# Antibody variants against a DUF2190 domain-containing protein

Target: MSVSYEGIGQWAATFACGGVREGQVVKVSANGTVSGCEEGDRFCGMALAVSRDGTACTVALGGMVTAAYSGGTEPAAGWINLAADGNGGVAVVSAGGRSCLAVDVDSAARTVTFVL

Starting antibody Fv, numbered sequentially along each chain: VH: QVQLQQSGTELKKPGASVKISCKATGYTKKHYLMEWIKQRPGHGLEWIGEILPHDGDTNYNENFKGKATFTANTSSNTVYMQLSSLTSEDSAVYYCARTRPTTYEAYWGQGTLVTVSA VL: DIVMTQSQKFMSTSVGDRVSVTCKASQNIGNALAWYQEKPGQSPKTLIYSASNRHSGVPDRFTGSASGTDFTLTITNVQSEDLAEYFCQQHYNNPHTFGGGTKLEIK

Here is the predicted structure of the unmutated complex.
Amino acid sequence: MSVSYEGIGQWAATFACGGVREGQVVKVSANGTVSGCEEGDRFCGMALAVSRDGTACTVALGGMVTAAYSGGTEPAAGWINLAADGNGGVAVVSAGGRSCLAVDVDSAARTVTFVL
Amino acid sequence: QVQLQQSGTELKKPGASVKISCKATGYTKKHYLMEWIKQRPGHGLEWIGEILPHDGDTNYNENFKGKATFTANTSSNTVYMQLSSLTSEDSAVYYCARTRPTTYEAYWGQGTLVTVSA
Amino acid sequence: DIVMTQSQKFMSTSVGDRVSVTCKASQNIGNALAWYQEKPGQSPKTLIYSASNRHSGVPDRFTGSASGTDFTLTITNVQSEDLAEYFCQQHYNNPHTFGGGTKLEIK
Repeated sequence: MSVSYEGIGQWAATFACGGVREGQVVKVSANGTVSGCEEGDRFCGMALAVSRDGTACTVALGGMVTAAYSGGTEPAAGWINLAADGNGGVAVVSAGGRSCLAVDVDSAARTVTFVL
Repeated sequence: QVQLQQSGTELKKPGASVKISCKATGYTKKHYLMEWIKQRPGHGLEWIGEILPHDGDTNYNENFKGKATFTANTSSNTVYMQLSSLTSEDSAVYYCARTRPTTYEAYWGQGTLVTVSA
Repeated sequence: DIVMTQSQKFMSTSVGDRVSVTCKASQNIGNALAWYQEKPGQSPKTLIYSASNRHSGVPDRFTGSASGTDFTLTITNVQSEDLAEYFCQQHYNNPHTFGGGTKLEIK
């Protein structure tokens, strides 16, 4: 069975940014500013849209998002710890990162849907 | 290439404590796990636990709670394991291993021999 | 605790052969499995991480694979320097347990 999680209950805000791509996890890097993450970073959300000149982005801060995943541990549905993988997606980690409720894992697409 | 340098051989008496250091060089990524492993002849390899130095987060094997304590000095890229209340059961080679937090790819130290005898 | 079983404690082989070292997990661990090589008088070093990824500098004659909870380290074209003990370790759950080891002898 497949379900849709898009658009349900997202909380978003606009930040200044540089070098951020749509669909990547981001972190707060200065007042009112987000940047891409290094491997292992605790991300604050996911970039939903980036302005044409690349200087502002809309970031999902709450609700459900779908991210690409990588790393040595397959995510499972339920409570997992996720950190940035350094490539715009997420990876399961044993320490650090943030606790997230994973609600769907697509192993073929290598994506995980989780609550921010 | 990451290199790990552990402190040297320790000879201790029962009841003492020991602090083993593990310094990472040649790699400057901000996030890594430092894992600690015990090796005794006939007992294989035992995972003691891990520390994430950047955040100070620790995970201990329950069998080593109260025995081992991890600390870190991130400015010198050095982590420490203290073993308390030493007994002959603590005589072993102790390894540190630096792992990537997302893949668990590991780089091993050279080992530190601890000998506990009266 | 997750038990990692290496049922073969000792294996003997010849230069040029193909050998498989096995490791079985007591529960599903996904691909959270590493293989290590410990040569006599040396510290362990990583061969495989994430069940099938070769560590930097490891010859491609070392291959990791998985089927369910059964994990295999395959060494093709065995060389005399492959004389070592081979360990698996899972990183799925605390404690991150090791297999008991497999000593490979080269005739």

All structures are computed, and each change's effect is inferred from the modelled interface rather than measured.

## CDR-H1, CDR-H2 and their light-chain partners

Is a variant with heavy-chain H to S at position 31 and light-chain H to Q at position 96 expected to keep, gain or lose binding?

Result: Likely to lose a great deal, so the starting design remains the template, the best so far. Heavy-chain H31 lay against target G40 and D41, hydrogen-bonding to D41, while light-chain H96 had no stable contact. Serine may be too short to replace H31, but the variant cannot be placed reliably enough to tell.

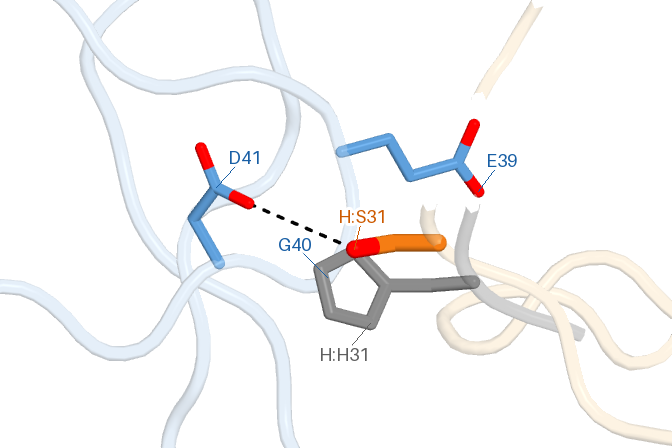
Heavy-chain H to S at position 31 near target E39, G40 and D41, with the old side chain gray, the new orange and the target blue. Here and below, any dashes link polar atoms that lie close in one sampled model; the text goes by what most predictions agree on, which may be fewer bonds.

Is predicted binding lower or higher after heavy-chain N to S at position 59 and light-chain Y to R at position 92?

Result: Lower. Light-chain R92 rests on target T73, which tyrosine only grazed, but heavy-chain S59 loses asparagine's hydrogen bond to the target S94 backbone. Heavy-chain L52 and D57 also let go of target A95 and G96, suggesting that CDR-H2 loosens.

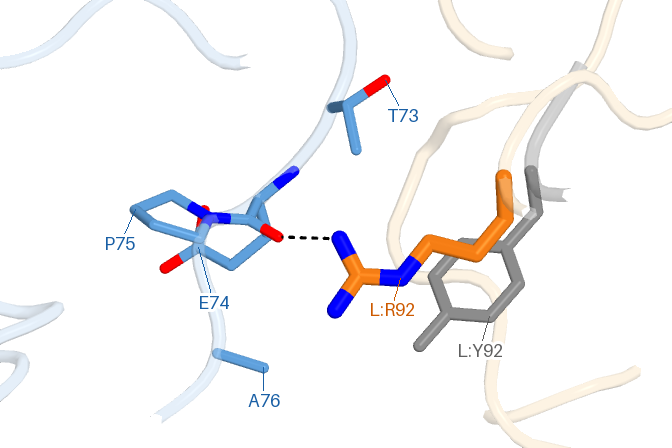
Light-chain Y to R at position 92 beside target T73 and E74.

Do light-chain N to L at position 94 and H to F at position 96 worsen predicted binding?

Result: No, they improve it, and this variant becomes the template. Neither old residue held the target. Now F96 presses on target S94 and L94 brushes it, perhaps enclosing that loop with nonpolar surface. Heavy-chain P101 also meets target E39, and the light-chain H91 backbone hydrogen-bonds to target T73.

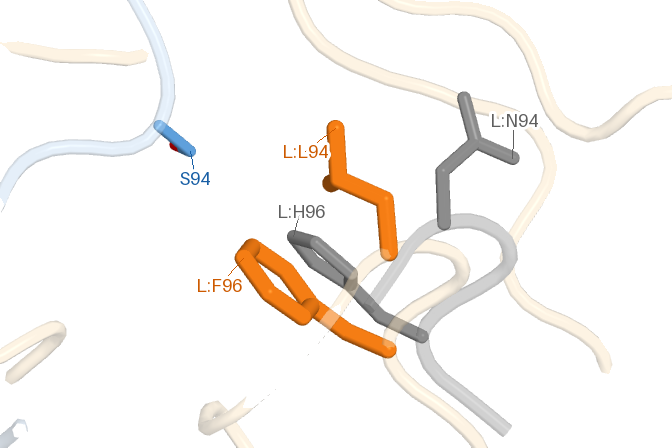
Light-chain N to L at position 94 and H to F at position 96, with target S94.

What is expected of binding with heavy-chain H to R at position 31 and light-chain S to G at position 50?

Result: Likely to hold about level, leaving the template unchanged. Heavy-chain R31 still covers target G40 and D41 and forms a salt bridge with D41, but heavy-chain K30 loses its own. One bridge may simply replace another. Light-chain G50 gives up only a faint touch on target G72.

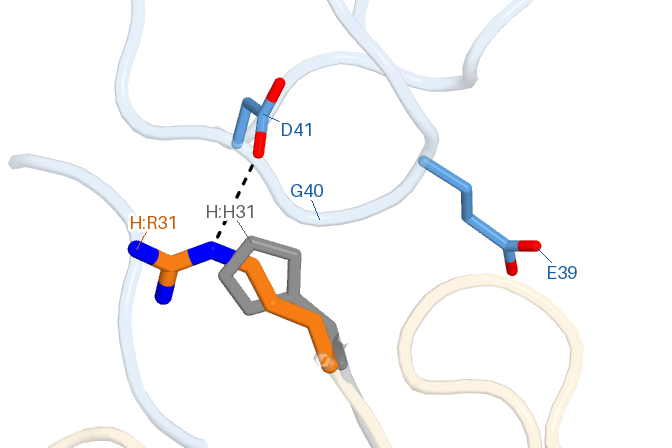
Heavy-chain H to R at position 31 beside target G40 and D41.

## In and around the heavy-chain loops

Is modelled binding lower or higher after heavy-chain M to I at position 34 and A to S at position 106?

Result: Much higher, and both swaps join the template. Neither position holds the target before or after, so the effect is presumably indirect, perhaps through loop shape. Light-chain H91 gains packing on target G72 and a further hydrogen bond to T73, while heavy-chain P101 eases off target E39 and heavy-chain Y104 loses its bonds to target S94.

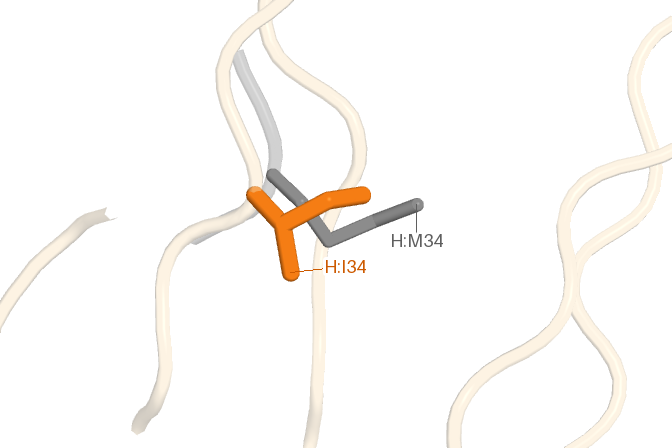
Heavy-chain M to I at position 34, with no target residue near enough to draw.

Is a variant with heavy-chain D to W at position 57 and light-chain Y to R at position 92 predicted to bind worse?

Result: Yes, worse. Heavy-chain W57 lies on target A95 and G96 but forfeits aspartate's hydrogen bond to the G96 backbone. Light-chain R92 stays on target T73 and bonds to the E74 backbone, while its neighbour H91 loses its newly gained contacts. The losses apparently outweigh the additions.

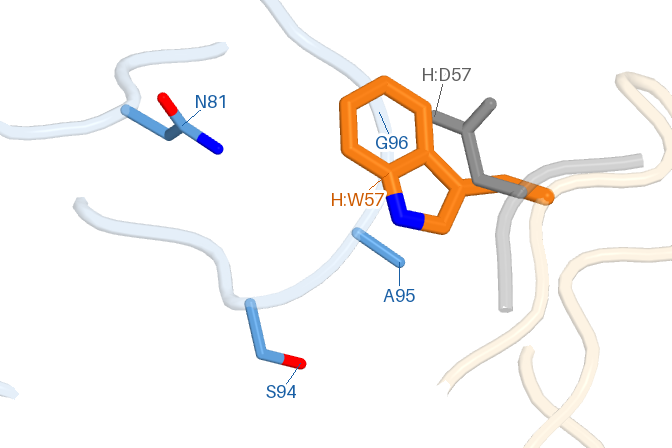
Heavy-chain D to W at position 57 beside target A95 and G96.

Should we expect heavy-chain H to K at position 31 and T to V at position 102 to keep, gain or lose binding?

Result: Likely to keep it, and the template stands. K31 touches target D41 without histidine's hydrogen bond, and heavy-chain K30 loses its salt bridge. V102 lacks threonine's hydroxyl for target E39 and drops the backbone bond to G72. However, it bonds to E39 through its backbone, keeps the packing on E39 and A91, and reaches D85, which may compensate.

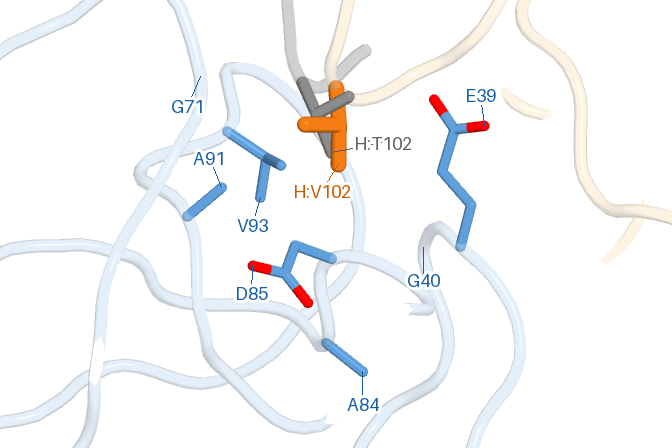
Heavy-chain T to V at position 102 among target E39, D85 and A91.

Is computed binding lower or higher after heavy-chain D to K at position 57 and light-chain A to W at position 32?

Result: Far lower, with no dependable placement of the antibody. Lysine reverses the charge of the residue that bonded to target G96. Tryptophan may crowd target G72 and T73, which little alanine just skimmed. Either swap could be responsible.

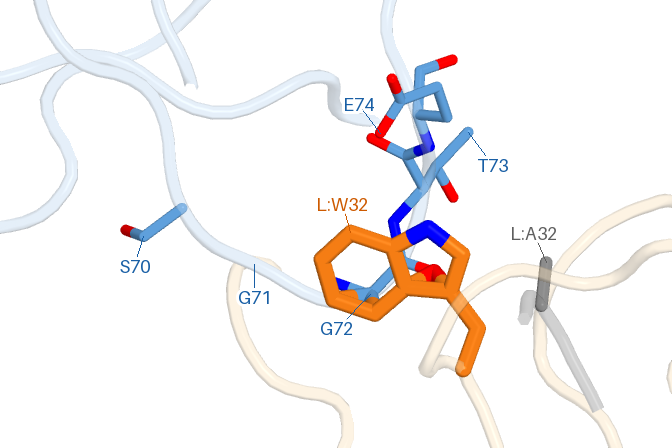
Light-chain A to W at position 32 near target G72 and T73.

## The loops facing target S94

Are heavy-chain P to S at position 101 and light-chain F to Y at position 96 predicted to weaken binding?

Result: Yes. Serine, like proline, grazes target V92 and V93, and tyrosine rests on target S94 as phenylalanine did. The contacts do not explain the drop, though lost proline rigidity or an awkward hydroxyl might.

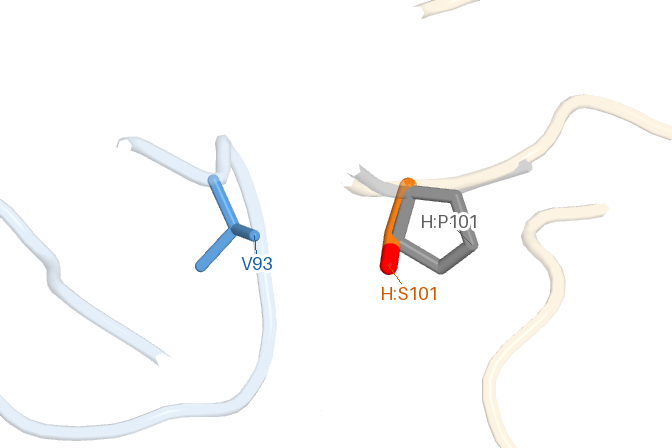
Heavy-chain P to S at position 101 beside target V93.

Which way is binding expected to move with heavy-chain N to F at position 59 and light-chain F to L at position 96?

Result: Sharply down. Heavy-chain F59 meets target A95 but cannot make asparagine's bond to the S94 backbone, and light-chain L96 loses the ring's contact with S94. Heavy-chain E50 and D57 lose their bonds to target S94 and G96 too. Heavy-chain Y104 engages S94, apparently without making up the loss.

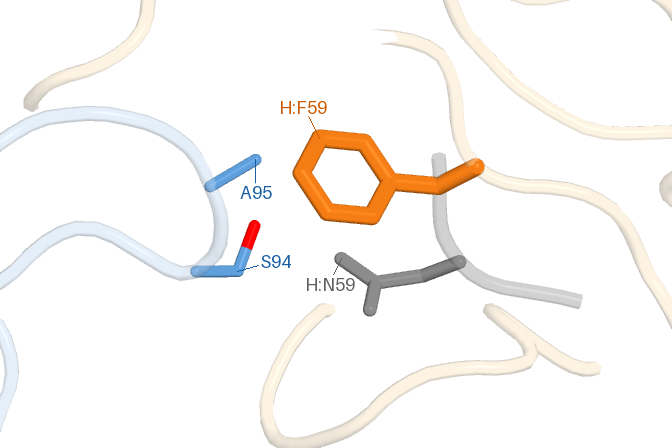
Heavy-chain N to F at position 59 beside target S94 and A95.

## The loops facing target E39 to D41

Is predicted binding lower or higher after heavy-chain H to R at position 31 and light-chain S to H at position 50?

Result: Lower. Heavy-chain R31 again takes over the salt bridge to target D41 from K30. Light-chain H50 sits on target G72, which serine only skimmed, and light-chain H91 loses its packing there. Since R31 was tolerated alongside G50, bulk at light-chain position 50 is a suspect, although the template has since changed.

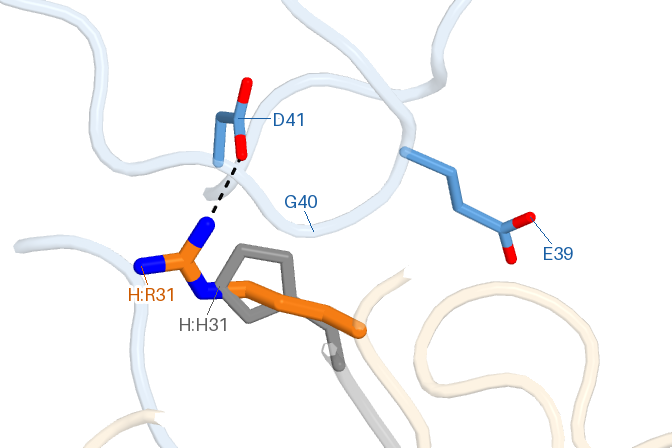
Heavy-chain H to R at position 31 near target E39, G40 and D41.

Is a variant with heavy-chain K to F at position 29 and T to V at position 99 expected to bind worse?

Result: Yes, worse. Position 29 only brushes target E39 either way, and position 99 has no stable contact, so the cause is unclear. Removing a positive charge near that acidic residue could contribute.

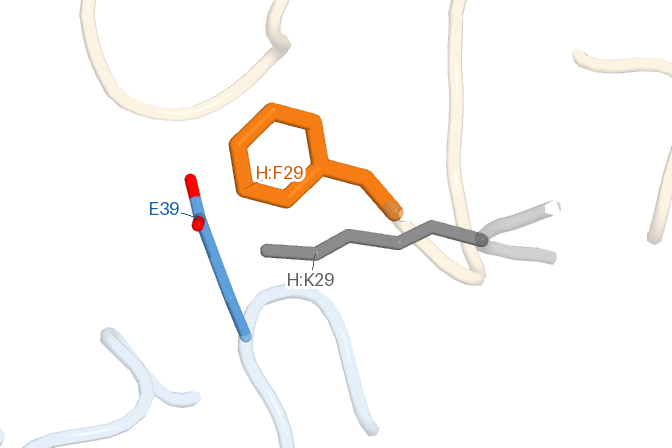
Heavy-chain K to F at position 29 near target E39.

## The loops facing target G72, T73, A95 and G96

Are heavy-chain L to F at position 52 and light-chain Y to N at position 92 expected to keep, gain or lose binding?

Result: Likely to keep it, so the template stays. Heavy-chain F52 extends leucine's contact with target A95 to G96, and heavy-chain D55 gains a salt bridge with target R42. Light-chain N92 retains little of tyrosine's contact with target T73. These effects may cancel.

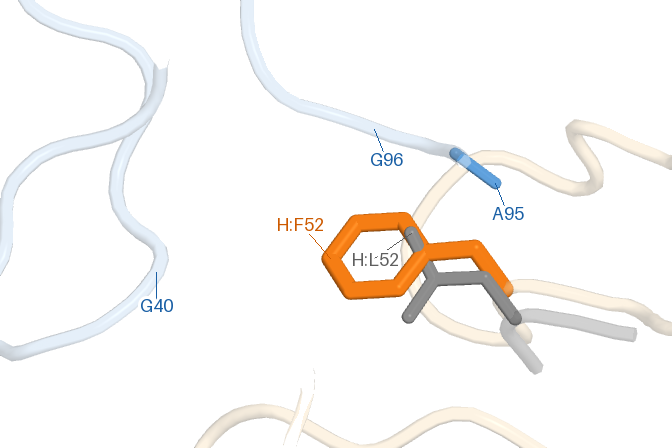
Heavy-chain L to F at position 52 beside target A95 and G96.

Is modelled binding lower or higher after heavy-chain L to T at position 33 and light-chain H to S at position 91?

Result: Lower. Light-chain H91 lay on target G72 and hydrogen-bonded to T73 through both side chain and backbone, whereas serine scarcely reaches T73. That looks costlier than heavy-chain T33 keeping only a light touch on target A95, where leucine also brushed S94.

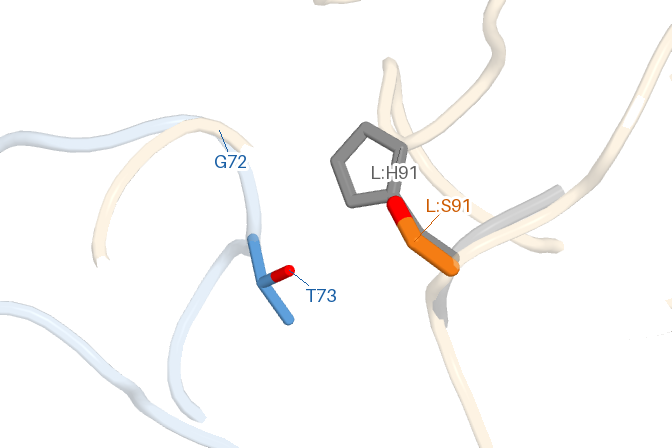
Light-chain H to S at position 91 beside target G72 and T73.

Do heavy-chain D to E at position 57 and light-chain S to F at position 50 worsen predicted binding?

Result: Yes, greatly. Heavy-chain E57 preserves the bond to the target G96 backbone and adds contact with A95. Light-chain F50 covers target G71 and G72, while light-chain H91 loses its G72 packing and one T73 bond. Heavy-chain R100 also loses packing on target E39. As with H50, a ring here may displace H91.

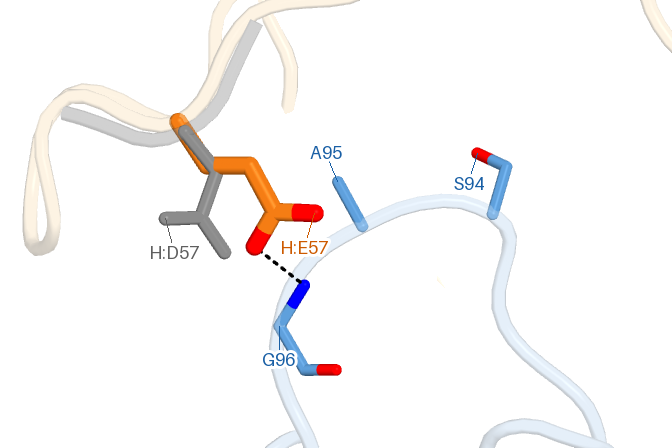
Heavy-chain D to E at position 57 beside target A95 and G96.

## What the target asks of a binder

The best design carries light-chain N to L at position 94 and H to F at position 96, plus heavy-chain M to I at position 34 and A to S at position 106. Its interface is confidently modelled, and it is predicted to bind far better than the start.

Final sequence: VH: QVQLQQSGTELKKPGASVKISCKATGYTKKHYLIEWIKQRPGHGLEWIGEILPHDGDTNYNENFKGKATFTANTSSNTVYMQLSSLTSEDSAVYYCARTRPTTYESYWGQGTLVTVSA VL: DIVMTQSQKFMSTSVGDRVSVTCKASQNIGNALAWYQEKPGQSPKTLIYSASNRHSGVPDRFTGSASGTDFTLTITNVQSEDLAEYFCQQHYNLPFTFGGGTKLEIK

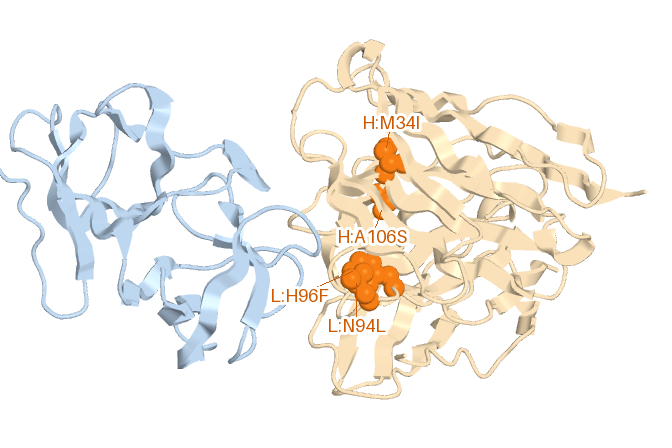
The final complex, with the target pale blue, the antibody pale orange and changed side chains as orange spheres.

Because swaps came in pairs, individual preferences are inferred. At acidic target E39 and D41, the predictions favor positive or hydrogen-bonding partners: heavy-chain K30, H31, R100 and T102. R or K at position 31 and V at position 102 can be tolerated.

Along target S94 to G96, they favor hydrogen bonds from heavy-chain E50, D57 and N59, with nonpolar packing from heavy-chain L52 (or F) and light-chain F96, flanked by L94. At target G72 and T73, they favor light-chain H91, supported by Y92. Behind the interface, keep heavy-chain I34 and S106 together.

The predictions argue against bulky rings at light-chain positions 32 and 50, arginine at light-chain position 92, shrinking heavy-chain H31 or light-chain H91 to serine, and trading the CDR-H2 hydrogen bonds for aromatic bulk.